Researcher: How does a small helical binder grip a surface where greasy side chains lie among charged ones? The target, a pyridoxamine 5'-phosphate oxidase N-terminal domain-containing protein from Acidobacteriota, offers tryptophan, phenylalanine and leucine alongside lysines and glutamates.

Target: MARLPTKMKRFCDEQKLLRLAYVDRQGYPRVMPLWFVRLGEQFIVGTEASSIKWRHLRRRPKVGWVIDGGTQAEGYLGVSFWGTAEPVTDRRLHRRAFRALGMKYFGSTDHPTFLELYAQPESILIRLTPRRFFTWDYTS

Starting binder, 64 residues: MSRKLRRRLRRKARKKAERFYKTLTQEQKDLYVIQAGANVEDGSAGPVAKELFRILMEELRKAE

Modeller: All structures and binding effects here are computed, and none is measured.

Researcher: The first design is Q28M + Q35F + D42E + A45L. Binder Q28 hydrogen-bonds to target F106's backbone, Q35 lies against target L17 and W35, D42 forms a salt bridge with target R30, and A45 grazes target E48.

Modeller: Predicted affinity is lower. No reliable pose emerges, so the cause is uncertain, and the start remains the incumbent.

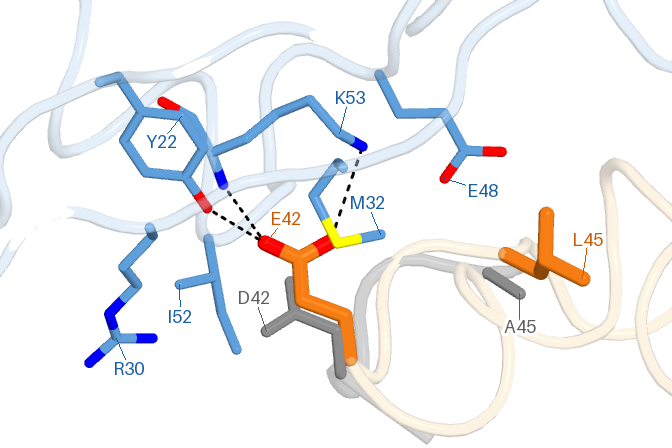
Binder D42E and A45L near target R30, M32 and E48, with old side chains gray, new ones orange and target residues blue. Here and below, any dashes link polar atoms that lie close in one sampled model; the discussion ignores those that don't recur across predictions.

Researcher: What about T23R + I34S? Binder T23 hydrogen-bonds to target H111, and I34 rests on target L17.

Modeller: Computed binding goes down. Arginine keeps only the backbone hydrogen bond to H111, serine scarcely reaches L17, and binder L31 and Y32 lose contacts with target W35. Lost nonpolar packing may contribute.

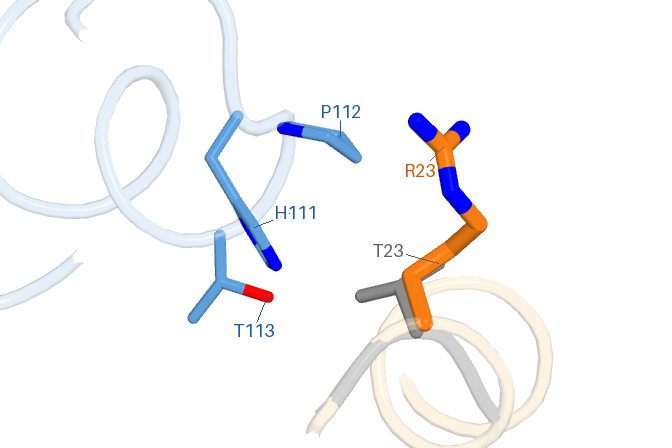
Binder T23R beside target H111, P112 and T113.

Researcher: And Y32F + I34L + D42F + G46S? Binder Y32 contacts target W35 and L117, I34 target L17, and D42 target R30 and M32. G46 skims target E48.

Modeller: It comes out behind in the prediction, with no dependable pose to explain why.

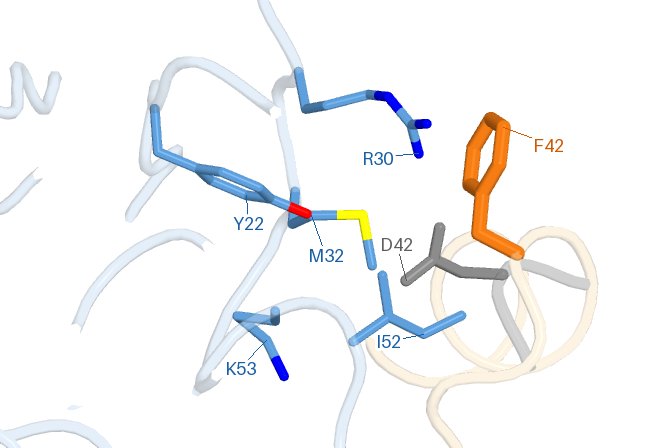
Binder D42F near target R30, M32 and K53.

Researcher: Next is E18L + F20M + D30E + Y32V. Binder F20 covers target P112, T113 and E116, and Y32 meets target W35 and L117. E18 and D30 have no steady partners.

Modeller: Predicted affinity is higher, making this the incumbent. The pose shifts: binder M20 touches target P112 and E116, and V32 nestles against target W35, F106 and T113. Binder Q35 and D42 gain hydrogen bonds to the backbone of target W35 and I52 respectively, while some earlier polar contacts vanish. Smaller side chains may let the helices settle better, but no replacement is isolated.

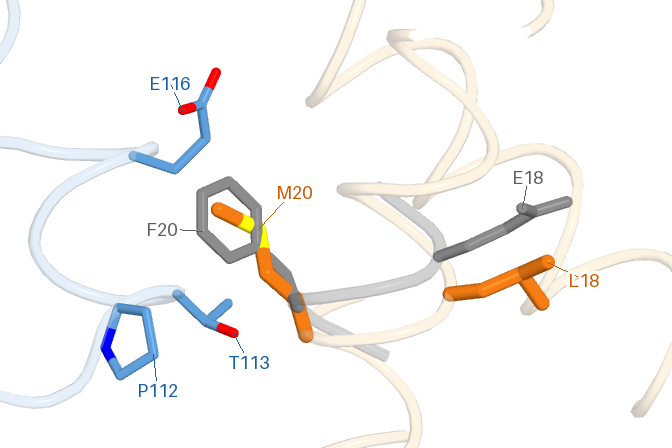
Binder F20M and E18L, shown with target P112, T113 and E116.

Researcher: What does V48T do, where binder valine leans on target E116?

Modeller: It is predicted to be tolerated, with essentially no change, so the incumbent stays. The similarly shaped threonine keeps that contact, and its hydroxyl apparently adds nothing.

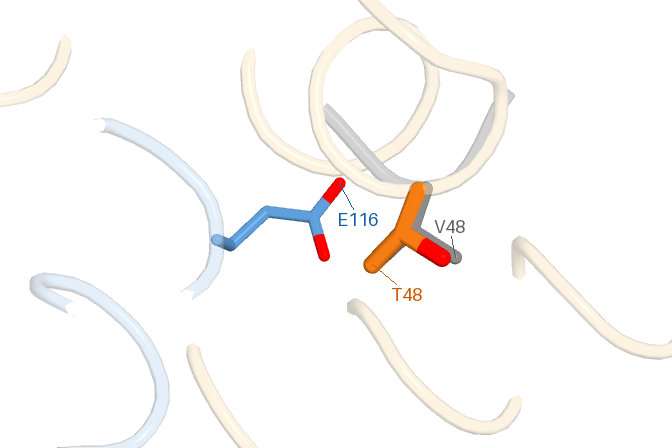
Binder V48T beside target E116.

Researcher: Consider T23I + Q35N. Binder T23 hydrogen-bonds to target H111, while Q35 bonds to target W35's backbone and touches target L117.

Modeller: This is expected to be a weaker binder. Both hydrogen bonds go, as does the L117 contact. Isoleucine lacks a hydroxyl, and asparagine is probably too short.

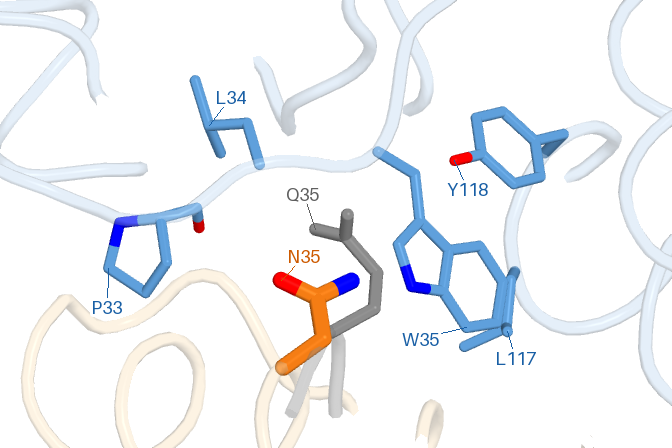
Binder Q35N near target W35 and L117.

Researcher: And I34L + A36Y + D42Q + A49R? Binder I34 touches target L17 and P33, and D42 pairs with target K53. A36 and A49 just brush target L117 and E116 respectively.

Modeller: Computed binding goes down. Binder R49 gains a salt bridge to target E48, but L34 loses P33, Y36 finds no steady partner, and neutral Q42 gives up the K53 salt bridge. Those losses may outweigh the gain.

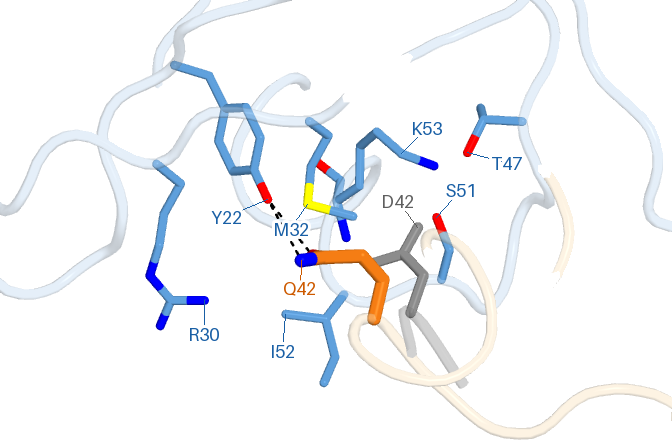
Binder D42Q among target Y22, I52 and K53.

Researcher: What of L31Y alone? Binder L31 sits among target K16, W35 and Y105.

Modeller: Predicted affinity is much lower. Tyrosine keeps K16 and W35 but loses Y105, suggesting that a broad, polar-tipped ring fits this niche less well than leucine.

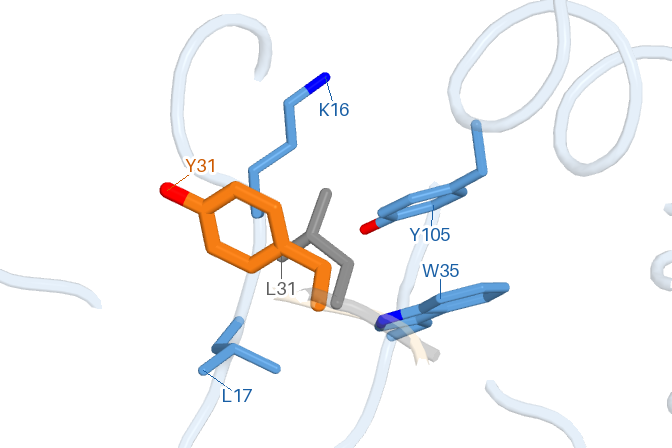
Binder L31Y among target K16, L17, W35 and Y105.

Researcher: Then comes M20F + L31F + Q35E + S44D. Binder M20 touches target P112 and E116, L31 and Q35 both hold target W35, and S44 meets target E48 and S51.

Modeller: The combination is predicted to be severely damaging. The pose is unreliable, though another ring at binder position 31 is a plausible suspect.

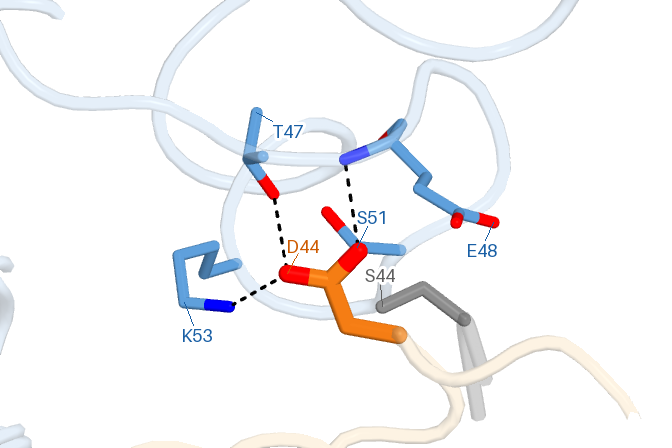
Binder S44D near target E48, S51 and K53.

Researcher: How about G46T? This binder loop glycine has no steady target contact.

Modeller: It comes out ahead in the prediction and becomes the incumbent. Threonine hydrogen-bonds to target E116 and touches target Q120. Its hydroxyl suits a carboxylate, and it may also stiffen the loop.

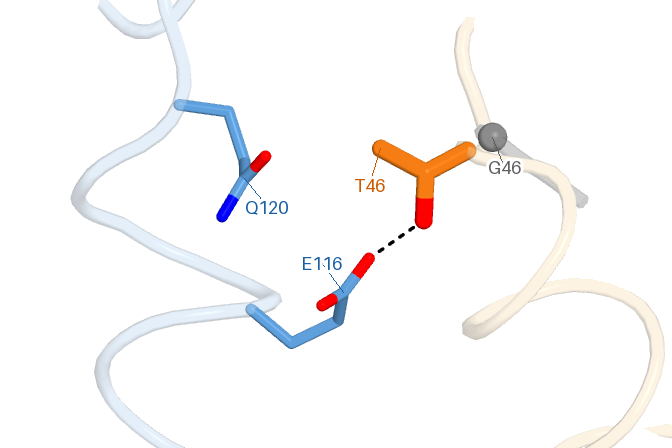
Binder G46T beside target E116 and Q120.

Researcher: And L31A? The binder leucine now touches target K16, L17, W35 and Y105.

Modeller: Computed binding goes down sharply. Alanine retains only the W35 contacts, and salt bridges gained elsewhere do not compensate. With the tyrosine result, this suggests the niche needs leucine's particular size and shape.

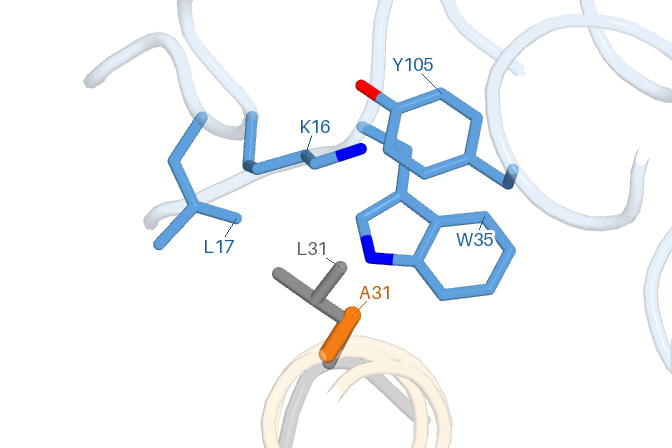
Binder L31A among target K16, L17, W35 and Y105.

Researcher: What about G43Q + A49V? Binder G43 has no steady partner, and A49 hardly reaches target E116.

Modeller: This is expected to be a stronger binder, and it takes over as incumbent. Binder Q43 lies on target I52, and V49 on target E116 and L117. Binder K16 regains a salt bridge to E116, and N39 bonds to target E48. Both replacements probably fill empty space, though their shares are unknown.

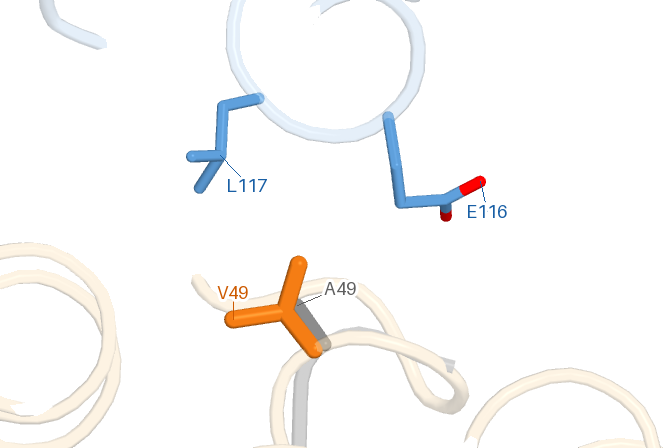
Binder A49V beside target E116 and L117.

Researcher: Now M20L + T46G + V49A + L60K. Binder M20 covers target P112, T113 and E116. T46 bonds to E116, V49 touches it and target L117, and L60 has no steady contact.

Modeller: Predicted affinity is far lower. Leucine loses T113, glycine loses the hydrogen bond, and alanine makes only glancing contact. Undoing earlier gains around E116 is the likely cost.

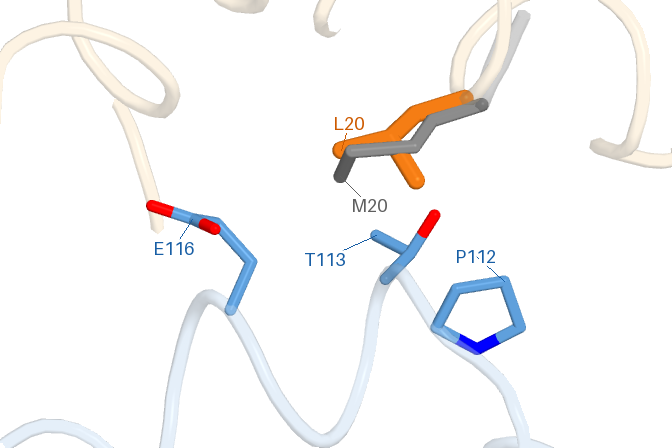
Binder M20L beside target P112, T113 and E116.

Researcher: And K16F + L31V + I34V + E41K? Binder K16 pairs with target E116, L31 fills its niche by target W35, I34 touches target L17 and P33, and E41 grazes target I52.

Modeller: It falls far behind in the prediction, without a credible pose. Trimming the nonpolar side chains and removing a salt bridge could both matter.

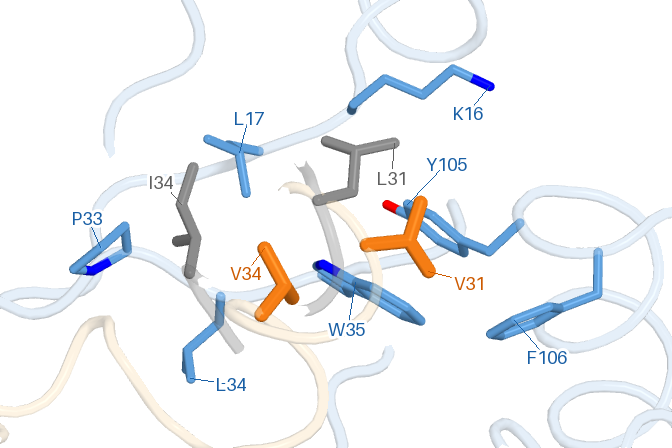
Binder L31V and I34V, laid onto the earlier design's pose, near target L17, P33, W35 and Y105.

Researcher: What of L31V + Q35S + D42E + S44K? Binder L31 and Q35 hold target W35, D42 pairs with target K53, and S44 hydrogen-bonds to target E48.

Modeller: This is expected to be a much weaker binder. Its placement is uncertain, so no individual replacement can be blamed.

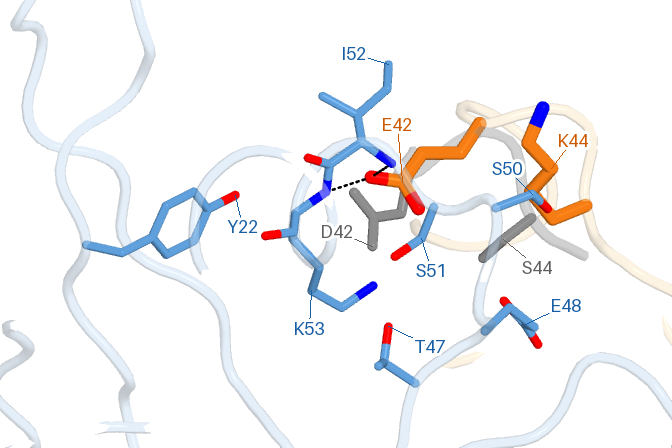
Binder D42E and S44K near target E48, S51 and K53.

Researcher: And E27D + S44D? Binder E27 skims target K16, while S44 bonds to target E48 and touches target S51.

Modeller: The pair is predicted to be damaging. Binder D27 has no steady contact. D44 gains a salt bridge to target K53 and a bond to target T47, but binder N39 loses its bond to E48. Between E48 and K53, either charge has a like-charged neighbour, which may favor neutral serine.

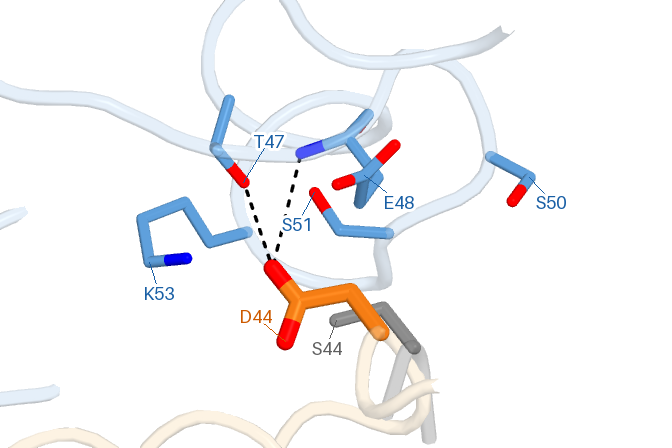
Binder S44D among target T47, E48 and K53.

Researcher: What about T23L + Q28I + L31V + I34G? Binder T23 bonds to target H111, Q28 touches target F106, L31 adjoins target W35 and Y105, and I34 covers target L17 and P33.

Modeller: Computed binding goes down steeply. No trustworthy pose remains, so lost packing is only a guess.

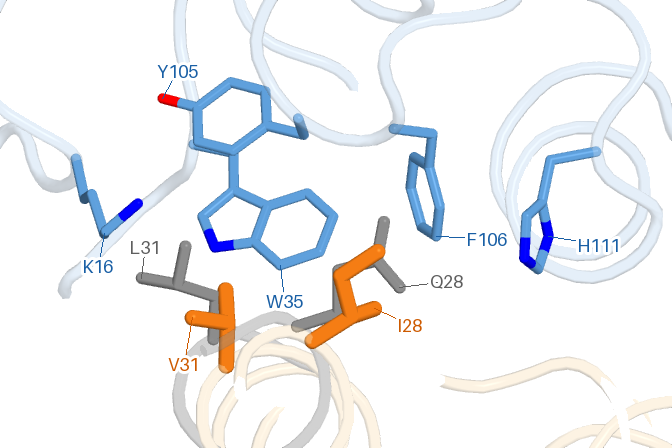
Binder L31V and Q28I near target W35, Y105 and F106.

Researcher: Which design is best overall?

Modeller: The incumbent, carrying E18L + F20M + D30E + Y32V + G43Q + G46T + A49V. Its predicted affinity is far higher than the start's, and its modelled interface is confident.

Final binder: MSRKLRRRLRRKARKKALRMYKTLTQEQKELVVIQAGANVEDQSATPVVKELFRILMEELRKAE

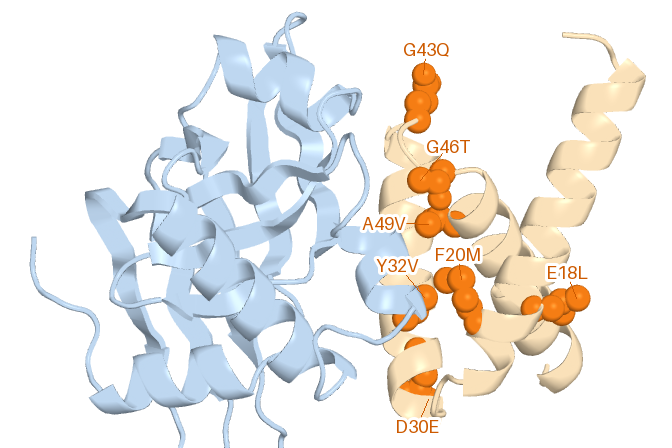
The whole final complex, with the target pale blue, the binder pale orange and side chains that differ from the start as orange spheres.

Researcher: So what does this target want?

Modeller: The predictions favor closely fitted aliphatic side chains around target W35. The clearest case is leucine at binder position 31, flanked by V32 and I34. Around target E116, they favor a hydroxyl at binder position 46, supported by M20, V49 and K16, while position 48 accepts valine or threonine.

With less certainty, because these changed only in groups, they favor binder T23 for target H111, Q35 for target W35's backbone, D42 for target K53, Q43 for target I52 and S44 for target E48. They argue against rings or smaller side chains at binder position 31, stripping contacts from target E116, and assuming that an extra salt bridge pays for lost packing.